# Design review: a 78-residue minibinder for a Lysobacter RelE/ParE-family toxin

The target is a type II toxin-antitoxin system RelE/ParE family toxin from Lysobacter.

Target sequence: MIRFAPRAVADLEALHAYLSRHAGYVRADHELASLVDWCGSFSIFPHRGTLRDDVLPGLRVAHHRERTAVALRVDEAHARVAILAVYPRGRDVDAALQTIGA

Starting binder sequence: EEEEFDFEFELSEEEKEKLYKEIIAAFSALDKSGSPENFEVDFGFNDDNNIRISIKVDTKGDDKKELEKFMEKLKKLQ

The two are predicted to dock like this:
């Protein structure tokens, strides 16, 4: 099972709003759905992405279609994956990750 | 006390797009309700790629309106 942290929900809404303004609602809805569906796949394949234990224990960063980065953390004790943040294309992910550990 | 609700769906791609938009809207509303710790909402896939949503509710929580609205939407999709 996966759970979206409040930060990740806000990131997804902001991405949808950005896409709605620049590509229209149909494209924005499709892109949001594609991303959320991909996040759901971590309930089956929870250990994808690059491990970033240097930021937080168990933190991983995975890229959807080489565009959108998602920060996630596997909670083995509860058999759950937390989606912590979503970073759009062009974001300095390494810099953005510094705020997750705060 | 906790109550637990489980929903499982087999949806077309078009129905999935609608569901995912509603999920994000519901999480946003629940996060803003002022009592997000009273609800646990998990999303995932089972082995045959059907969508599963699990909701646990702390019965002492007072702000159930957004959760009930979300659950009504889920029931319509079953």
């Amino acid at each position: 099972m996966i759970r979206f942290a409040p930060r990740a929900v806000a990131d997804l809404e902001a991405l949808h709003a950005y896409l709605s303004r620049h590509a229209g609602y149909v494209r924005a809805d499709h892109e949001l759905a594609s991303l959320v569906d991909w996040c759901g796949s971590f309930s089956i394949f929870p250990h994808r992405g690059t491990l970033r234990d240097d930021v937080l224990p168990g933190l991983r960063v995975a890229h959807h279609r080489e565009r959108t980065a998602v920060a996630l953390r596997v909670d083995e004790a509860h058999a759950r994956v937390a989606i912590l943040a979503v970073y759009p294309r062009g974001r300095d992910v390494d810099a953005a990750l510094q705020t997750i550990g705060a | 006390e906790e109550e637990e609700f489980d929903f499982e769906f087999e949806l077309s791609e078009e129905e999935k797009e609608k569901l995912y938009k509603e999920i994000i809207a519901a999480f946003s509303a629940l996060d803003k309700s002022g009592s997000p710790e009273n609800f646990e909402v998990d999303f995932g896939f089972n082995d045959d790629n059907n969508i599963r949503i699990s909701i646990k509710v702390d019965t002492k929580g007072d702000d159930k309106k957004e959760l009930e609205k979300f659950m009504e939407k889920l029931k319509k999709l079953q």

All structures and outcomes here are computed judgments of interface quality; no experiment stands behind them.

## V41I

The first candidate changes one residue on the binder's strand 2. V41 sits at the edge of the contact, only grazing the target's I2 and R3. Applied to the starting design, V41I is predicted to favor binding, by a plain margin. I41 grazes the same two residues, and the binder's F45 gives up its contact with the target's D37. Isoleucine is slightly larger and greasier than valine, but the contacts do not explain the gain. The swap is carried forward into the parent sequence.

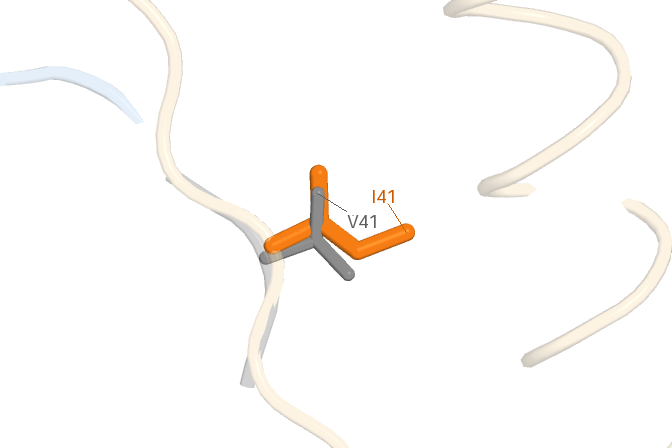
V41I, with the old side chain in gray, the new one in orange and the target's residues in blue; no target residue is close enough to be drawn. Here and below, any dashes link polar atoms that lie close in one sampled model; the text counts only contacts that most of the models share.

## D31W/E40D/G44F/I53F

On the binder, D31 ends helix 1 against the target's P6, while E40 on strand 2 forms salt bridges with the target's R3 and R80. G44 lightly meets M1 and S43, and I53 grazes M1. In the modelling, D31W/E40D/G44F/I53F appears to compromise binding severely. The whole pose shifts: W31 still covers P6, but D40 reaches only R3, and the binder's I24 and F27 both come away from the target's F4. The shorter acid may contribute by losing R80, though four swaps came together and none can be singled out. The parent sequence stays as it was.

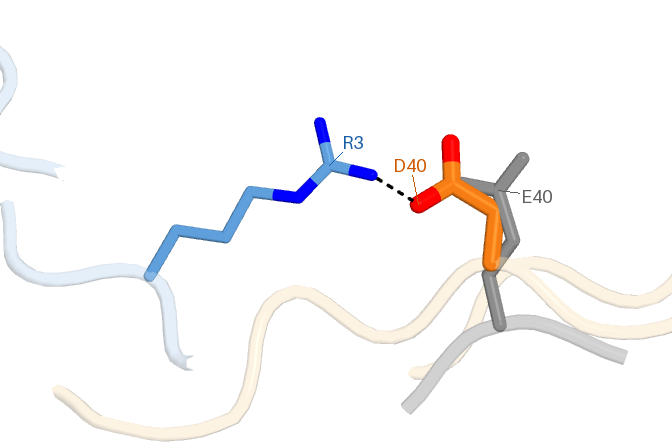
E40D beside the target's R3, with the old binder laid onto the new pose.

## E17Y/Y20V/F45Y

Here two helix 1 residues and one strand 2 residue change. The binder's E17 hydrogen-bonds to the target's H30 and lies against A33. Y20 rests on A33, V36 and D37 and hydrogen-bonds to D37, while F45 covers G40, S41 and I44. Taken together, E17Y/Y20V/F45Y is predicted to disfavor binding strongly. The model finds no reliable placement for the new side chains, so no new contacts can be read. One plausible factor is that valine has neither the ring nor the hydroxyl of Y20. The parent sequence is kept.

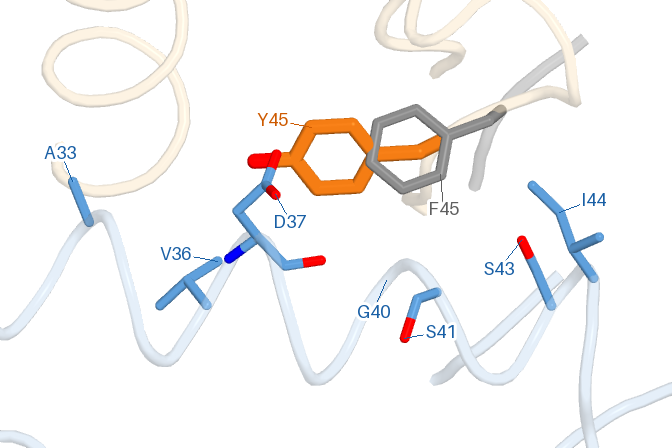
F45Y near the target's A33, V36, D37, G40, S41, S43 and I44, with the variant laid onto the earlier design's pose.

## E13K

This single swap reverses a charge on helix 1, at a binder position with no steady target contact. If E13K were made, predicted binding to the target would probably be compromised, by a plain margin. K13 merely grazes the target's H30. A lysine has no obvious partner in that histidine, but so slight a contact does not really explain the loss. E13 remains in the parent sequence.

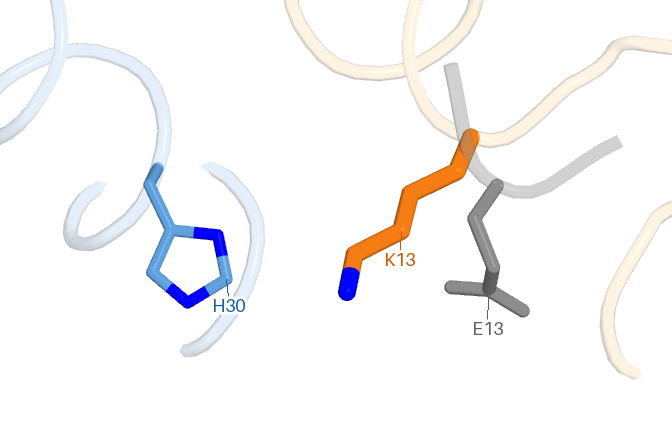
E13K near the target's H30.

## K21A/E40T/D42N/F45L

Three of these four binder residues carry charge. K21 pairs with the target's D29; E40 and D42 both pair with R3 and R80, and D42 also touches M1. F45 lies on G40, S41 and I44. Upon K21A/E40T/D42N/F45L, the complex is predicted to form less readily, a plain loss. The pose shifts. A21 rests on H16, T40 has no steady contact, N42 touches R3 without a salt bridge, and L45 moves onto F4 and V36, with its backbone bonded to that of I2. Losing three charged partners at once is a likely cause, although the separate shares are unknown. The parent sequence does not change.

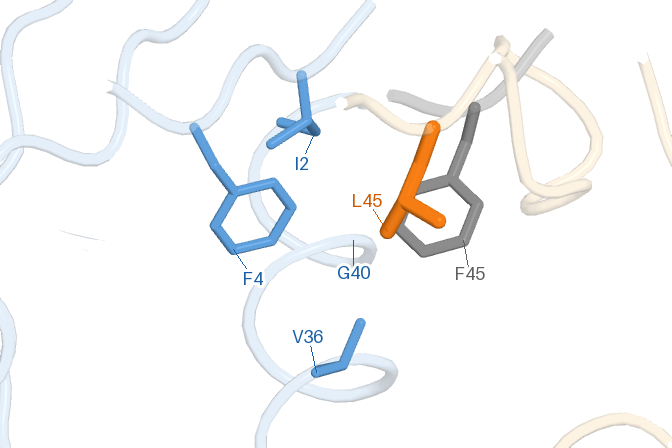
F45L near the target's I2, F4, V36 and G40, with the old binder laid onto the new pose.

## A25V/A29R/D31Y/G44T

On the binder's helix 1, A25 and A29 have no steady target contact and D31 meets P6. On strand 2, G44 lightly touches the target's M1 and S43. After A25V/A29R/D31Y/G44T, the binder is predicted to hold on to the target more tightly than the parent sequence does, by a plain margin. Y31 now covers both P6 and A10, V25 grazes the target's E13, and the binder's K16 gains a salt bridge with D37. There are costs: K21 swings from D29 to H16, and I24 leaves F4. An aromatic ring probably suits P6 better than a charged aspartate does, but the gain belongs to the set. All four swaps are carried forward.

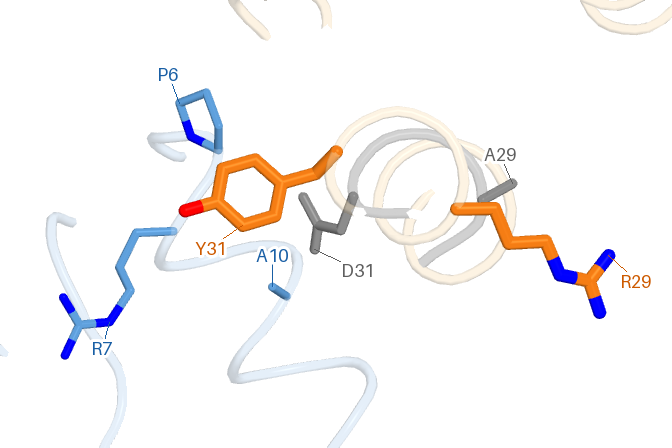
D31Y and A29R near the target's P6, R7 and A10, with the old binder laid onto the new pose.

## K21R/F27M/F39V

In the updated parent sequence, the binder's K21 rests on the target's H16, F27 grazes V9, and F39 on strand 2 covers P6 and V9. Applied to this parent, K21R/F27M/F39V is predicted to favor binding, again plainly. R21 keeps H16 and forms a salt bridge with D29, and M27 settles on V9. V39 loses its target contacts, but P36 now covers P6, Y31 reaches V9, and S28 hydrogen-bonds to the target's E13. Arginine's positive charge and length plausibly help it serve H16 and D29 together, though the three swaps are not separated. All three are carried forward.

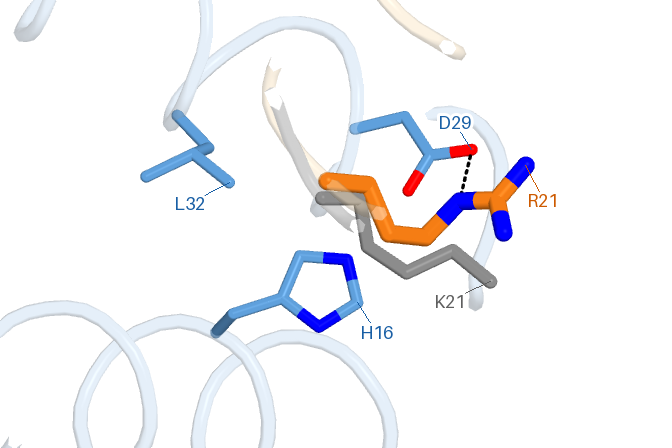
K21R near the target's H16, D29 and L32.

## K16R/Y20R/S28A/D42E

Each of these binder residues has a polar partner. K16 pairs with the target's D37, Y20 hydrogen-bonds to D37 while resting on A33 and V36, S28 hydrogen-bonds to E13, and D42 pairs with R3 and R80 and touches M1. By the model's account, K16R/Y20R/S28A/D42E appears to compromise binding severely. No reliable arrangement emerges for the new side chains. Two of the swaps preserve charge, so the loss of the Y20 ring is a reasonable suspect, but it is not isolated. The parent sequence stands.

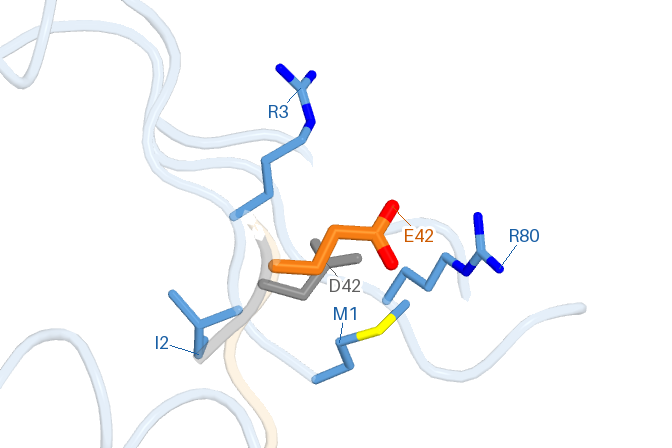
D42E near the target's M1, I2, R3 and R80.

## N50R

N50 lies on the binder's strand 3, without steady target contact. Taken on its own, N50R is predicted to be binding-neutral. R50 makes no steady contact either, which fits a position outside the interface. The swap is not carried forward.

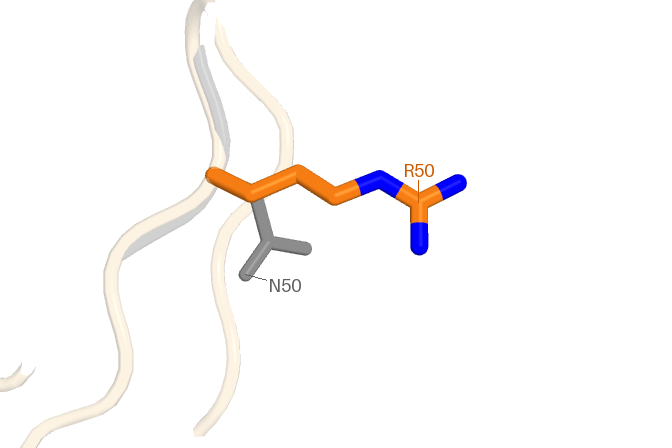
N50R, where no target residue is close enough to be drawn.

## R21Y/I41K/D42E/F43M

The binder's R21 holds H16 and D29, I41 grazes I2 and R3, and D42 pairs with R3 and R80. F43 lies on the target's F4 and bonds backbone to backbone with I2. If R21Y/I41K/D42E/F43M were made, predicted binding would probably be badly compromised. Once more the new side chains have no reliable placement. Tyrosine lacks the positive charge that R21 offers D29, which may be part of the cause. The parent sequence is retained.

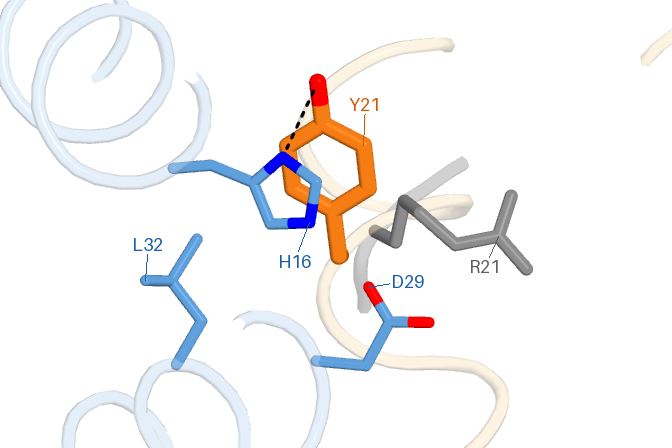
R21Y near the target's H16, D29 and L32.

## R21F/I41M/F45L

R21 and I41 have the same partners as before, while the binder's F45 now rests on the target's I2, V36 and G40. Upon R21F/I41M/F45L, the complex is predicted to form far less readily. F21 stays on H16 and adds L32 but loses D29; M41 grazes I2, R3 and F4; L45 keeps only G40. D42 also loses its salt bridge with R80, although Y31 gains a hydrogen bond to the backbone of F4. The missing charge opposite D29 may matter, as may the smaller contact at 45. The parent sequence is unchanged.

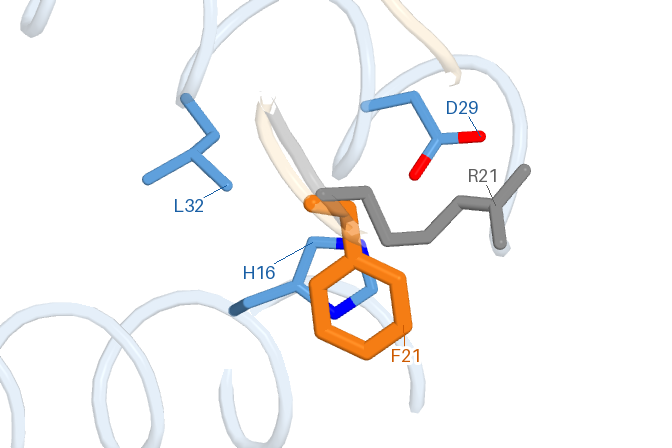
R21F near the target's H16, D29 and L32.

## E17I/E40V/M71I

The binder's E17 lies against D29, H30 and A33 and hydrogen-bonds to H30. E40 forms a salt bridge with R3, and M71 on helix 2 has no steady target contact. After E17I/E40V/M71I, the binder is predicted to hold on to the target about as tightly as the parent sequence does. I17 keeps all three neighbors without the hydrogen bond, and V40 still covers R3 without the salt bridge. Retained nonpolar contact may offset the lost polar ones. The swaps are not carried forward.

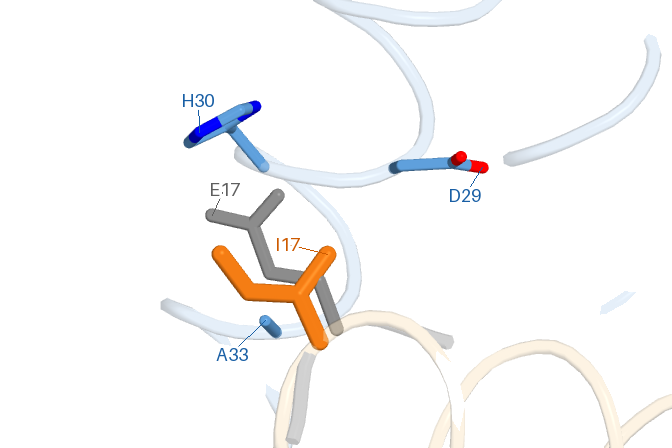
E17I near the target's D29, H30 and A33.

## F45P

This candidate tests strand 2 alone, where the binder's F45 covers the target's I2, V36 and G40. Applied to the parent sequence, F45P is predicted to disfavor binding strongly. P45 only grazes G40. Proline has no aromatic ring to fill the space, a likely reason for the loss. F45 stays.

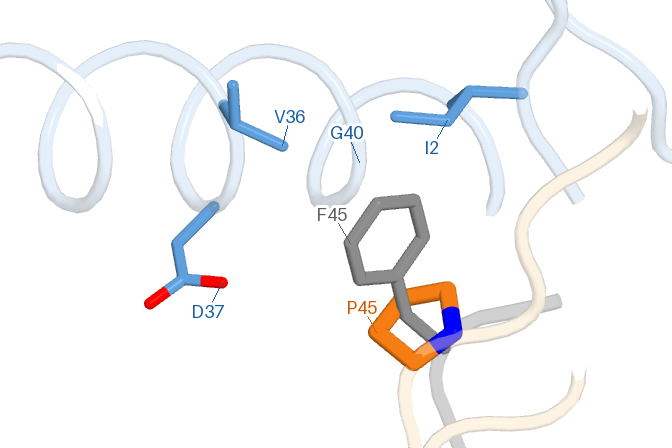
F45P near the target's I2, V36, D37 and G40.

## Y31F

Y31, at the end of the binder's helix 1, covers the target's P6 and V9. By the model's account, Y31F appears to be neutral for binding. F31 covers the same two residues, which suggests that the ring matters here and the hydroxyl adds little. The parent sequence keeps Y31.

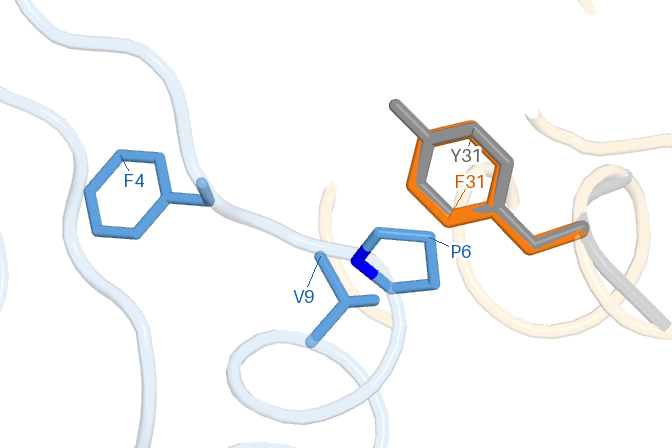
Y31F near the target's F4, P6 and V9.

## E17D/Y20F/R21Q/F43Y

These swaps are all fairly conservative. The binder's E17 serves D29, H30 and A33; Y20 serves A33, V36 and D37; R21 serves H16 and D29; F43 serves I2 and F4. Taken together, E17D/Y20F/R21Q/F43Y is predicted to disfavor binding strongly. D17 keeps every contact, but F20 retains only A33, Q21 trades D29 for L32, and Y43 loses both F4 and its backbone bond to I2. K16 also loses its salt bridge with D37. Without a hydroxyl, F20 cannot make the side-chain hydrogen bond to D37, one probable contributor among several. The parent sequence holds.

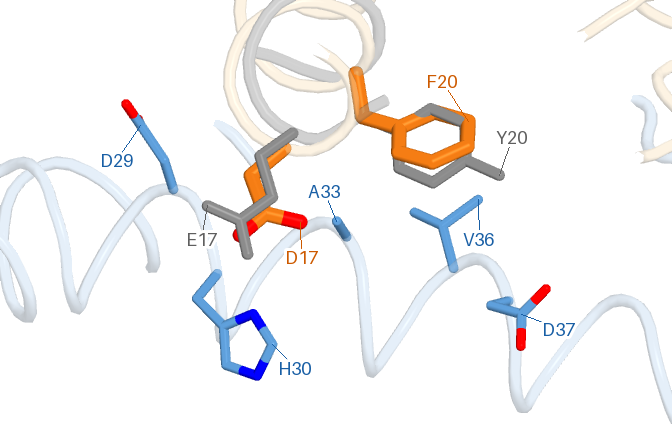
E17D and Y20F near the target's D29, H30, A33, V36 and D37.

## E17D/R21I/K32E/F43L

E17, R21 and F43 have the partners just described, and the binder's K32 forms a salt bridge with the target's E13. If E17D/R21I/K32E/F43L were made, predicted binding would probably be compromised, by a plain margin. D17 and L43 keep their contacts. I21 loses D29 for L32, and E32 now places a negative charge near the target's E13. That repulsion and the uncharged I21 are likely costs, even though K18 picks up D29 and R29 picks up E13. The parent sequence stays.

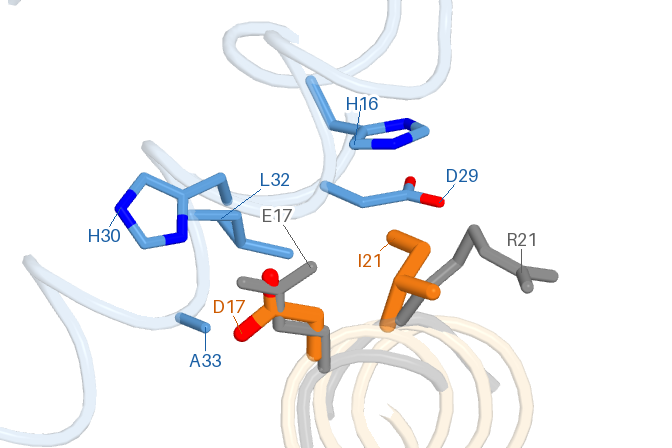
E17D and R21I near the target's H16, D29, H30, L32 and A33.

## The final design

The best design combines V41I, A25V/A29R/D31Y/G44T and K21R/F27M/F39V. It is predicted to be far better than the starting design, with a confidently modelled interface.

Final binder sequence: EEEEFDFEFELSEEEKEKLYREIIVAMSRLYKSGSPENVEIDFTFNDDNNIRISIKVDTKGDDKKELEKFMEKLKKLQ

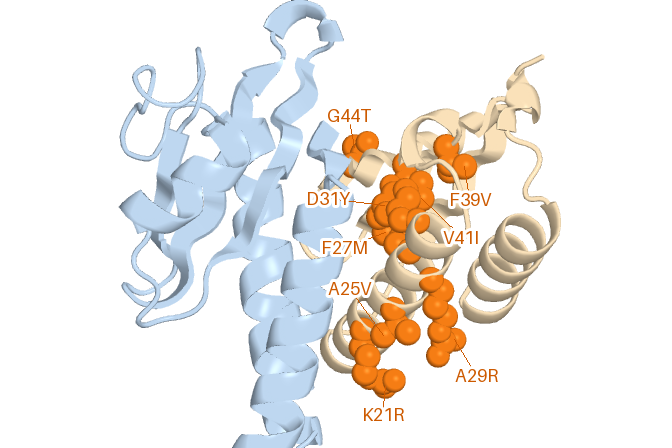
The whole final complex, with the target in pale blue, the binder in pale orange and the side chains that differ from the start as orange spheres.

## What this target wants from a binder

The predictions favor a helix and a strand with matched charges around a nonpolar core. On the binder's helix 1, position 21 should be positive, facing the target's D29 and H16: arginine came in with a gain, and every uncharged replacement sat in a losing set. Position 20 favors tyrosine, against A33, V36 and D37; valine, arginine and phenylalanine all appeared in heavy losses, though never alone. Position 31 wants an aromatic ring over P6 and V9, with tyrosine and phenylalanine equivalent. K16 and K32 suit the acidic D37 and E13, on thinner evidence.

On strand 2, keep phenylalanine at 45. Proline there is clearly harmful by itself, and tyrosine and leucine appeared only in losing sets. Phenylalanine at 43 and aspartate at 42, facing R3 and R80, are also the safer choices, since their replacements fared poorly, always in company. Isoleucine at 41 is a small change with a predicted benefit.

Some positions are more forgiving. Isoleucine at 17 and valine at 40 were tolerated together, so those acids may not be essential, and position 50 appears to be outside the interface. What to avoid is uncharged side chains opposite D29, negative charge near the target's E13, lysine at binder position 13, and anything that strips the ring from position 45.